A surface that mixes carboxylates, amides and exposed hydrophobic side chains poses a chemical problem: a binder must cover the nonpolar patches while compensating polar groups for the water they lose. This site on a Streptococcus DUF6287 domain-containing protein spreads such a mixture across strands, loops and short helices. All complexes described here are modelled, and the binding outcomes are predicted from them rather than measured.

Target sequence: MAGTWQNAASGETLTFDDAGLATAGLTVDFLDIDQNGILLLDVQTGSKTNVTLYIVPANTSFSSDYLNGQSDNSELSKDRIISSADISSGDIANKAYYHVSE

Starting minibinder, 83 residues: SIEMIEIKFPNYYYEGDKLKPEPVELRVPKENVVMIELYNTKKGDVVVDFLIRDENGKRFIEVYRVAKSEKERFLKLKEYVKQ

A model of the two together, with the target as the first chain:
């Protein structure tokens, strides 16, 4: 998951290096890998808001439980990052980050 | 009557490399807590994801960081919301 990931709708980026989330100078820590291979990361945000990042591999849907029974409407053919701060009822099409560079 | 979850606990957040407590009072109808998941960090604290439904039915996640000593409390809460 190293490199730069971009939200195509907003242009916002997330850049990861060996030390963590380089764009903000934040440390990220491993939490878990679920049964579908979704990687969960804990982000040290520097604010009172805690954030979990979900690294969703290509051809894996984000769970409909999180999406109020709606299907994951992001680009399922691509690896993508979804933030816990962006989860809402089924509307993640414009919230996902896609890999753009190493 | 509406069955409520009411819980007070310190939420920990990073300020630089230091963890700071913030008092949190969570008060939500039990039926609006969809799911609670707990994850152990390597440092021993616990990340708790609350999947919550707001008054309009929209789901969102509140992410808390709690001391290891609070883990059992949140595990019991996880079982309670399944009932």
């Amino acid at each position: 998951m190293a490199g730069t990931w971009q939200n195509a709708a907003s242009g916002e980026t997330l850049t990861f290096d060996d030390a963590g989330l380089a764009t903000a100078g934040l440390t990220v820590d491993f939490l878990d890998i679920d049964q579908n291979g979704i990687l969960l990361l804990d982000v040290q945000t520097g604010s009172k808001t805690n954030v979990t990042l979900y690294i969703v591999p290509a051809n894996t849907s984000f769970s409909s439980d999180y999406l109020n029974g709606q299907s994951d409407n992001s680009e399922l053919s691509k690896d993508r990052i979804i933030s816990s701060a962006d989860i809402s009822s089924g509307d993640i099409a414009n919230k996902a980050y896609y890999h753009v560079s190493e | 009557s509406i069955e409520m979850i009411e819980i007070k606990f310190p939420n920990y957040y990073y300020e630089g490399d230091k963890l700071k407590p913030e008092p949190v009072e969570l008060r939500v109808p039990k039926e609006n807590v969809v799911m609670i998941e707990l994850y152990n960090t390597k440092k021993g604290d616990v990340v708790v994801d609350f999947l919550i439904r707001d008054e309009n039915g929209k789901r969102f996640i509140e992410v808390y960081r709690v001391a290891k000593s609070e883990k059992e409390r949140f595990l019991k809460l996880k079982e309670y919301v399944k009932q």

Each variant is made from the best design so far, the incumbent, and is compared with it. Edits always refer to the binder.

## Variant 1: Y13E+Y14M

Both edits replace tyrosines on the binder's first strand, where Tyr13 lies against target Ser47 and Lys48, and Tyr14 against target Gln44. Predicted binding is weaker, and the starting design remains the incumbent. The variant cannot be placed reliably on the target, so its contacts are unknown. Losing aromatic cover over this target loop may be the cost, but the two edits cannot be separated.

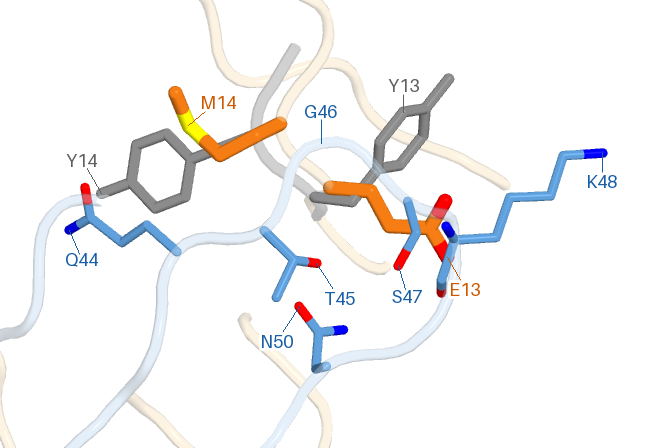
Y13E+Y14M beside target Gln44, Thr45, Gly46, Ser47, Lys48 and Asn50, with old side chains in gray, new ones in orange and target residues in blue. The close-ups each come from a single predicted structure, whose polar contacts are dashed; the discussion ignores those that don't recur across predictions.

## Variant 2: Y14D+R59Y

Binder Tyr14 touches target Gln44, while Arg59, on the binder's fifth strand, hydrogen-bonds to the backbone of target Asp65 and rests against Asn68. Replacing both is predicted to be very damaging, and neither edit is kept. No dependable model of the complex emerges. A new carboxylate may be unwelcome near an acidic surface, and tyrosine may not reproduce the arginine's hydrogen bond.

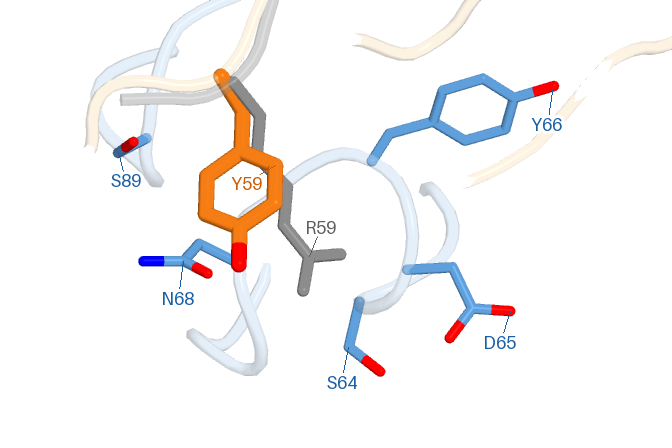
R59Y, overlaid on the incumbent's pose, with target Ser64, Asp65, Tyr66, Asn68 and Ser89.

## Variant 3: M35K+F60Y

Met35, on the binder's third strand, contacts target Tyr66; Phe60, on its fifth, has no consistent partner. The variant is a better predicted binder and becomes the incumbent. The new lysine keeps the Tyr66 contact and forms a salt bridge with target Asp65, while the new tyrosine reaches target Ser88. Binder Lys42 and Leu51 also pick up target Asp29 and Asp65, respectively. Lysine plausibly suits a spot where an aromatic ring adjoins a carboxylate, though either edit could supply the gain.

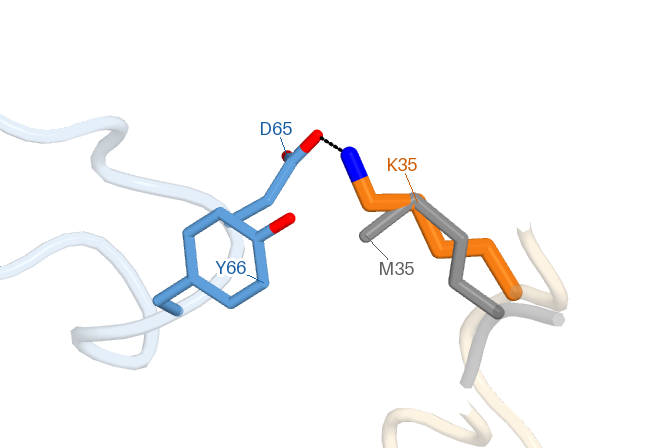
M35K with target Asp65 and Tyr66.

## Variant 4: M4F

Met4, on the binder's first strand, makes no lasting contact with the target. Phenylalanine is predicted to be harmless but no improvement, so it is not adopted. The ring also finds no target partner, which probably explains the indifference. Binder Lys42 loses its salt bridge to target Asp29, suggesting that this pairing contributes little.

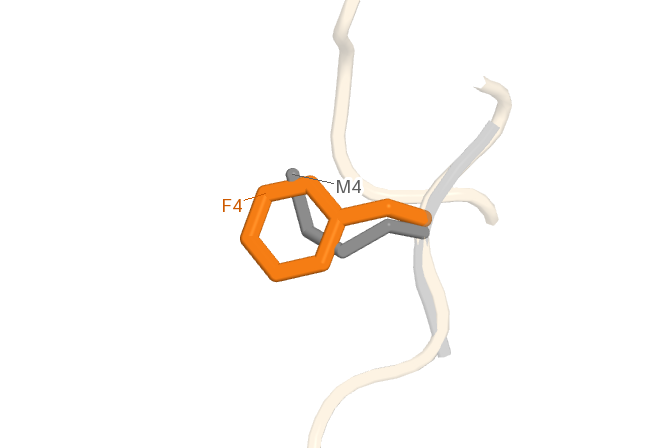
M4F, with no target residue near enough to be drawn.

## Variant 5: R59P

In the incumbent, binder Arg59 hydrogen-bonds to target Asn68 and to the backbone of target Asp65. With proline, predicted binding is much stronger, and the edit is carried forward. Pro59 nestles against target Leu67, Gln70 and Ile87. Binder Val34 now meets target Asn68, binder Asp49 hydrogen-bonds to target Thr52, and binder Lys35 gives up its salt bridge and its contact with target Tyr66 for a hydrogen bond to the target's Asp65 backbone. A compact, rigid ring probably fits this partly hydrophobic patch better than a flexible, charged chain.

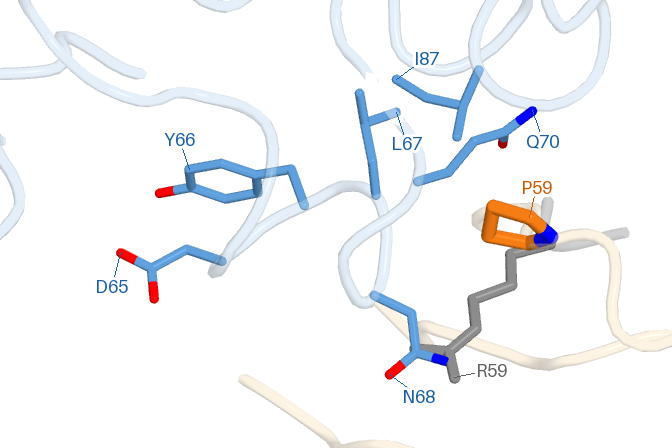
R59P among target Asp65, Tyr66, Leu67, Asn68, Gln70 and Ile87.

## Variant 6: E22G+R65V

Glu22, on the binder's second strand, touches target Lys48. Arg65, on its fifth, forms a salt bridge with target Asp42 and a hydrogen bond with Asn50. The pair of edits is predicted to be very harmful and is discarded. The binding geometry becomes uncertain. Valine cannot pair with a carboxylate, and glycine both removes a side chain and tends to loosen strands, so either could be responsible.

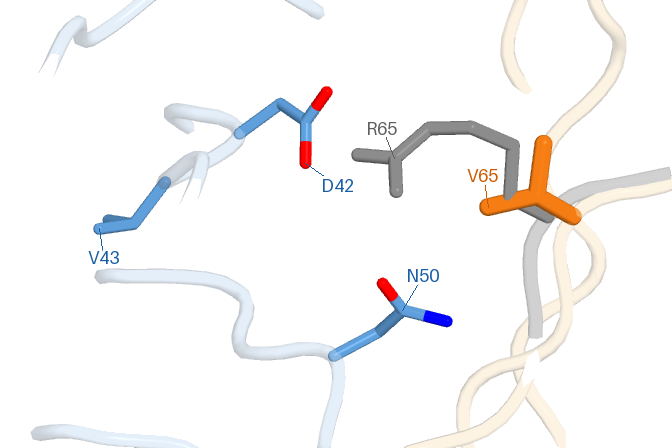
R65V, superimposed on the incumbent's pose, with target Asp42, Val43 and Asn50.

## Variant 7: Y39F+V47L

Tyr39, on the binder's third strand, covers target Leu31, Asp32 and Leu40, and Val47, on its fourth, shares Leu31. The result is a poorer predicted binder, leaving the incumbent in place. Phenylalanine keeps the same neighbours, and leucine adds target Asp42, so the contacts do not explain the decline. The tyrosine hydroxyl may be useful beside target Asp32, but it is not tested alone.

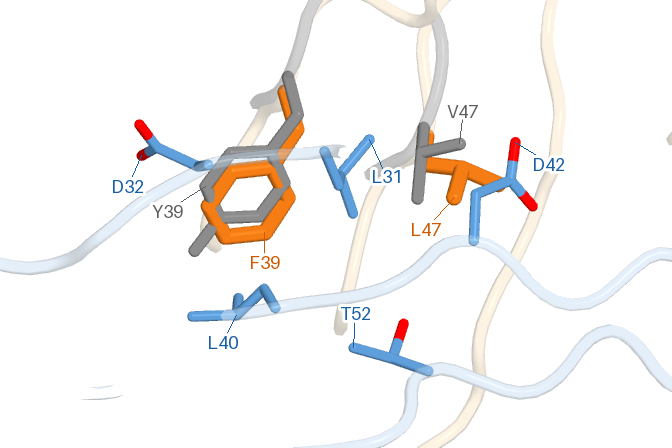
Y39F+V47L with target Leu31, Asp32, Leu40, Asp42 and Thr52.

## Variant 8: Y14F

This edit removes only the hydroxyl from binder Tyr14, which lies against target Gln44. Predicted binding is much weaker, so tyrosine stays. Phenylalanine still touches Gln44, but contacts shift elsewhere: binder Val34 and Lys58 lose their packing with target Asn68 and Ser88, and binder Lys35 returns to its salt bridge with target Asp65. A wholly nonpolar ring may suit this polar spot poorly, although no hydrogen bond from the hydroxyl is seen that would explain so large an effect.

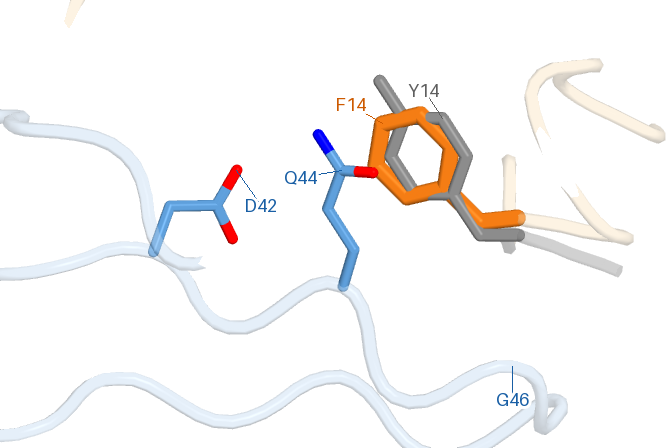
Y14F near target Asp42, Gln44 and Gly46.

## Variant 9: V34A+K58Q

Val34, on the binder's third strand, contacts target Asn68, and Lys58, on its fifth, touches target Ser88 and hydrogen-bonds to its backbone. The combination is predicted to be tolerated, without gain, and is not retained. Alanine only grazes Asn68, but binder Leu51 and Arg53 now contact it. Glutamine stays against Ser88 and hydrogen-bonds to target Gln70. Losses and gains appear to cancel.

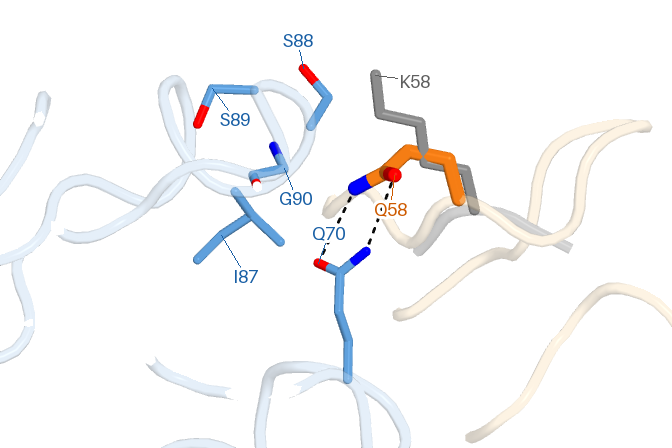
K58Q with target Gln70, Ile87, Ser88, Ser89 and Gly90.

## Variant 10: L51G

Leu51, on the binder's fourth strand, sits against target Tyr66. Removing its side chain is predicted to be severely damaging, and the incumbent stands. Glycine has no stable target contact, and new contacts elsewhere do not compensate. The likely cost is lost hydrophobic packing against the aromatic residue, perhaps compounded by a more flexible strand.

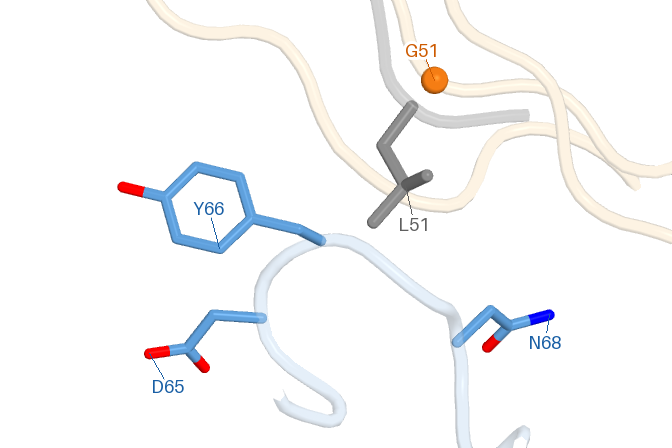
L51G opposite target Asp65, Tyr66 and Asn68.

## Variant 11: K35G+V63E

Binder Lys35 hydrogen-bonds to the backbone of target Asp65, and Val63, on the binder's fifth strand, rests on target Asn50. This variant is a far poorer predicted binder and is dropped. Its position on the target is too uncertain to assign contacts. Glycine removes the lysine's amino group, while glutamate may bury a charge where a small hydrophobic group sat; their shares of the loss are unknown.

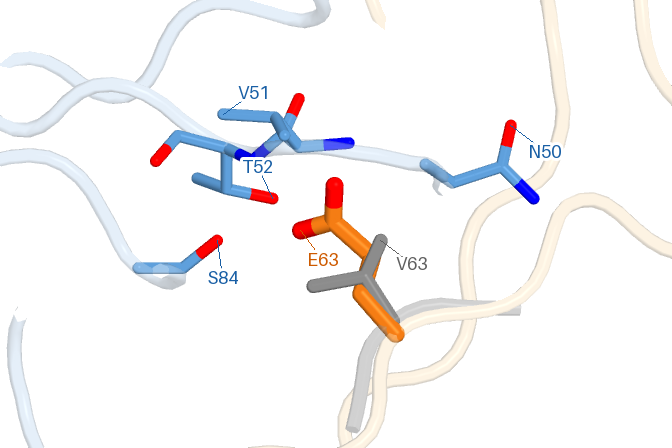
V63E, laid onto the incumbent's pose, with target Asn50, Val51, Thr52 and Ser84.

## Variant 12: L51K+V63I

Binder Leu51 and Val63 contact target Tyr66 and Asn50, respectively. With both replaced, predicted binding is weaker, and the edits are set aside. Lysine still reaches Tyr66, and isoleucine touches target Ser84 as well as Asn50. However, binder Ile61 loses Ser84, and binder Lys35 and Asp49 lose their hydrogen bonds to the target. Extra bulk at position 63 may crowd its neighbours, or the new charge may disturb binder Lys35.

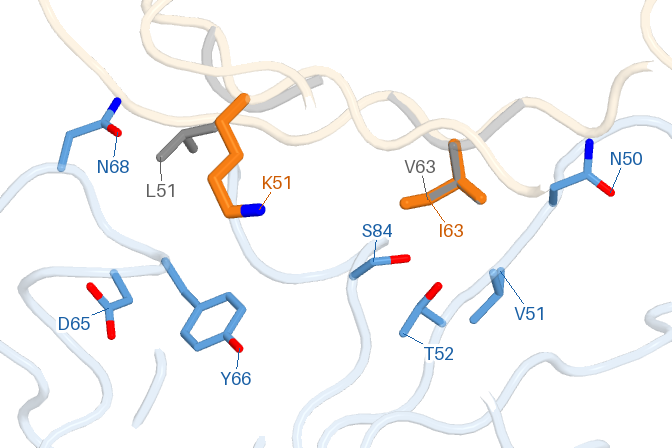
L51K+V63I with target Asn50, Val51, Thr52, Asp65, Tyr66, Asn68 and Ser84.

## Variant 13: N11Y+R65W

Asn11, on the binder's first strand, hydrogen-bonds to target Asn50, as does binder Arg65, which also pairs with target Asp42. Installing two aromatic residues is predicted to be highly harmful, and neither is kept. Tyrosine instead contacts target Lys48 and hydrogen-bonds to its backbone. Tryptophan lies on target Gln44, which binder Tyr14 no longer touches. These contacts apparently cannot replace the original polar network.

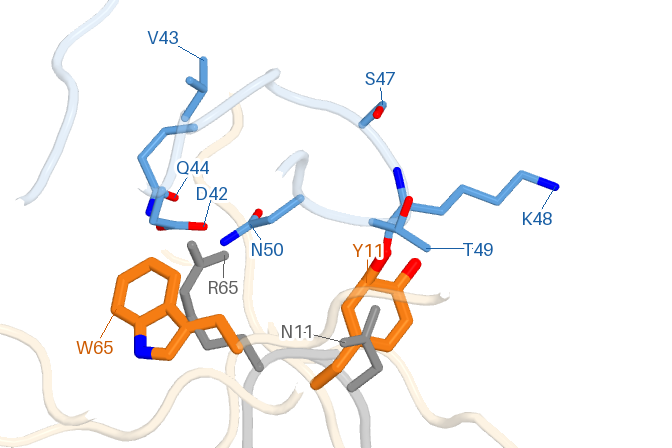
N11Y+R65W with target Asp42, Val43, Gln44, Ser47, Lys48, Thr49 and Asn50.

## Variant 14: V47L+I52L

Both positions lie on the binder's fourth strand: Val47 touches target Leu31, while Ile52 has no regular target contact. The combination is predicted to be advantageous and becomes the incumbent. Binder Leu47 spans target Leu31 and Asp42, binder Leu52 stays out of the interface, and binder Lys42 regains target Asp29. The longer side chain at 47 may fill space more fully, although an effect of I52L on the fold cannot be excluded. V47L also appears in variant 7, so the different outcomes suggest that Y39F hurts, I52L helps, or both.

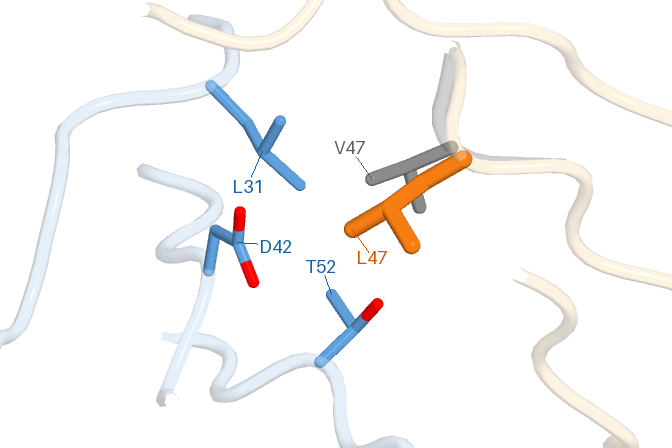
V47L with target Leu31, Asp42 and Thr52.

## Variant 15: P59R+V81I

Binder Pro59 contacts target Leu67, Gln70 and Ile87, whereas Val81, in the binder's helix, has no steady partner on the target. Predicted binding is far weaker, and the incumbent is unchanged. Arginine recovers its hydrogen bonds to target Asn68 and the Asp65 backbone, while the new isoleucine remains off the interface. Given variant 5, losing the proline is the probable cause, and the restored polar contacts do not make up for it.

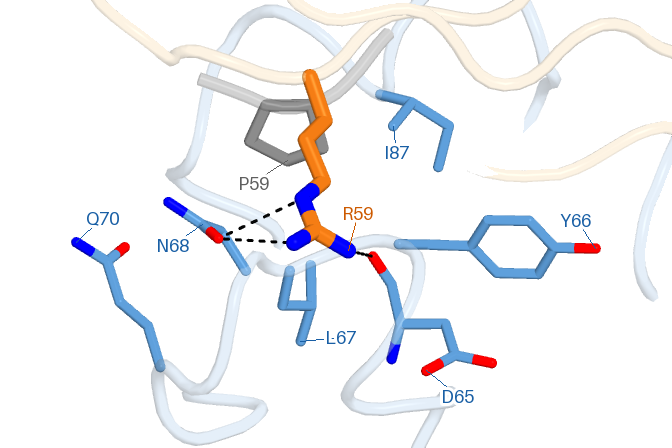
P59R among target Asp65, Tyr66, Leu67, Asn68, Gln70 and Ile87.

## Variant 16: Y14S

Binder Tyr14, lying against target Gln44, gives way to a much smaller residue. The edit is predicted to be harmless, though with no advantage, so the incumbent keeps tyrosine. Serine maintains the Gln44 contact. Together with variant 8, this suggests that a hydroxyl matters more here than a ring, although the two tests use different incumbents and the contacts reveal no mechanism.

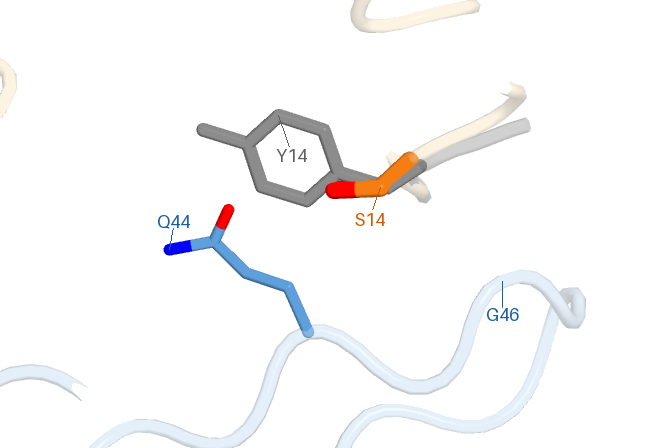
Y14S beside target Gln44 and Gly46.

## Variant 17: Y14I+V63Y

Binder Tyr14 adjoins target Gln44, and binder Val63 adjoins target Asn50. Changing both yields a much poorer predicted binder, which is not pursued. No trustworthy arrangement of the complex is found. Isoleucine lacks the hydroxyl that seems useful at 14, and tyrosine may be too large for position 63; either might account for the result.

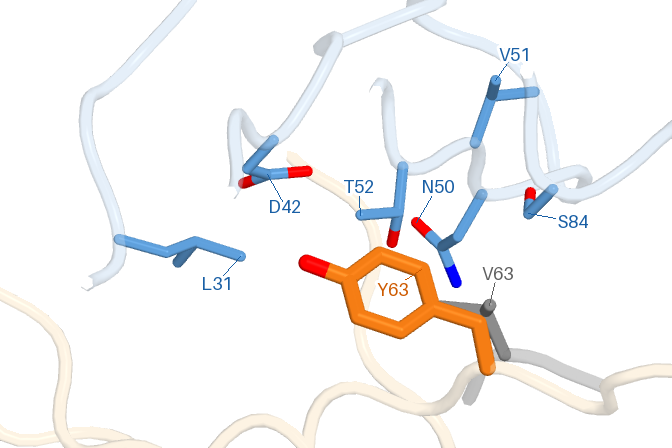
V63Y with target Leu31, Asp42, Asn50, Val51, Thr52 and Ser84.

## Variant 18: L47P

Binder Leu47 reaches from the fourth strand to target Leu31 and Asp42. Proline here is predicted to be damaging, and leucine is retained. The ring keeps Leu31 but loses Asp42; binder Lys42 leaves target Asp29, while binder Val63 gains target Val51. Shorter reach and the loss of a backbone hydrogen-bond donor within a strand are plausible causes, so proline's benefit at 59 seems specific to that setting.

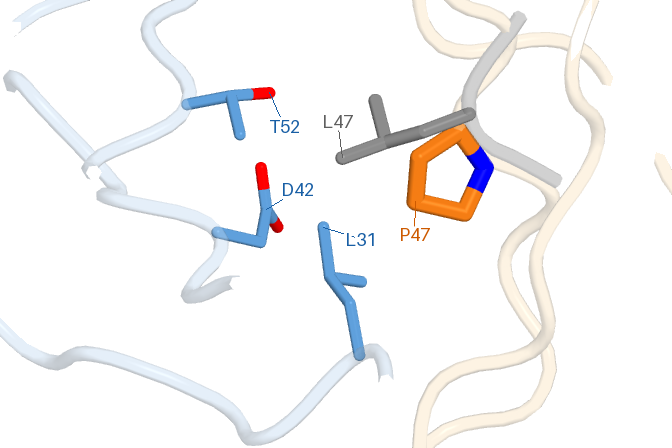
L47P with target Leu31, Asp42 and Thr52.

## Variant 19: R53Q+R65Q

Arg53, on the binder's fourth strand, only brushes target Asn68, while binder Arg65 forms the salt bridge with target Asp42. With two glutamines, predicted binding is much weaker, and the variant is rejected. Binder Gln53 hydrogen-bonds to Asn68, but Gln65 scarcely reaches target Asp42, Gln44 and Asn50. Binder Tyr12 loses its backbone hydrogen bond to Asn50, and Tyr14 its contact with Gln44. The missing salt bridge is the likeliest cause, consistent with variants 6 and 13, although Arg65 is never edited alone.

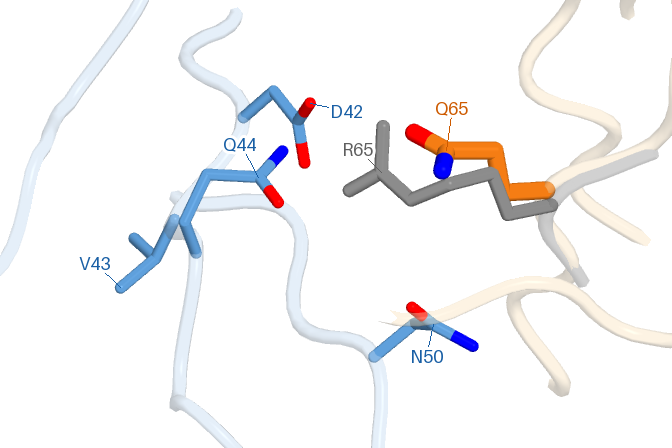
R65Q with target Asp42, Val43, Gln44 and Asn50.

## What the predictions favor

The best design overall is variant 14, which carries M35K+V47L+I52L+R59P+F60Y. Its predicted binding is much stronger than that of the starting design, and its interface is modelled with confidence.

Final sequence: SIEMIEIKFPNYYYEGDKLKPEPVELRVPKENVVKIELYNTKKGDVLVDFLLRDENGKPYIEVYRVAKSEKERFLKLKEYVKQ

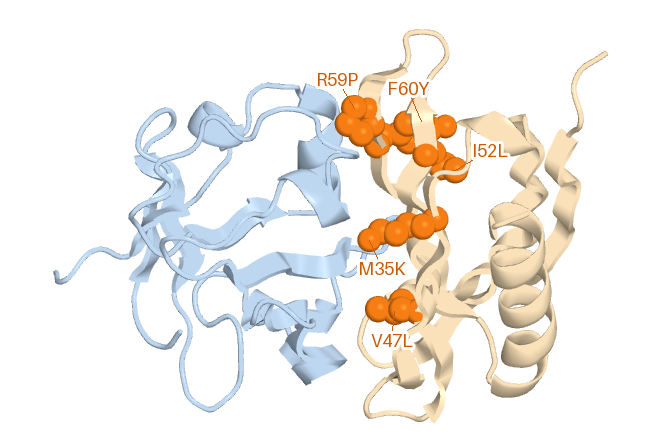
The whole final complex, with the target in pale blue, the binder in pale orange and side chains that differ from the start as orange spheres.

The predictions favor a sheet that presents compact nonpolar side chains to the target's hydrophobic patches. The clearest cases are binder Pro59 against target Leu67, Gln70 and Ile87, and binder Leu51 against target Tyr66. Binder Tyr39 and Leu47 cover the area around target Leu31, while binder Ile61, never edited, lies on target Tyr54, Ser84 and Ile87.

Around this packing, they favor matched polar groups: arginine at binder position 65 for target Asp42, and lysine at 35 for the target's Asp65 backbone, though both preferences rest on paired edits. Binder Asn11 and the Tyr12 backbone hydrogen-bond to target Asn50, and binder position 14 fares best with tyrosine or serine beside target Gln44.

On the binder, the edits to avoid are glycine at 51, proline at 47, phenylalanine at 14 and a return to arginine at 59. With less certainty, the predictions also disfavor removing the positive charge at 65, losing the hydroxyl at 39, or replacing the small valine at 63 with a larger or charged side chain.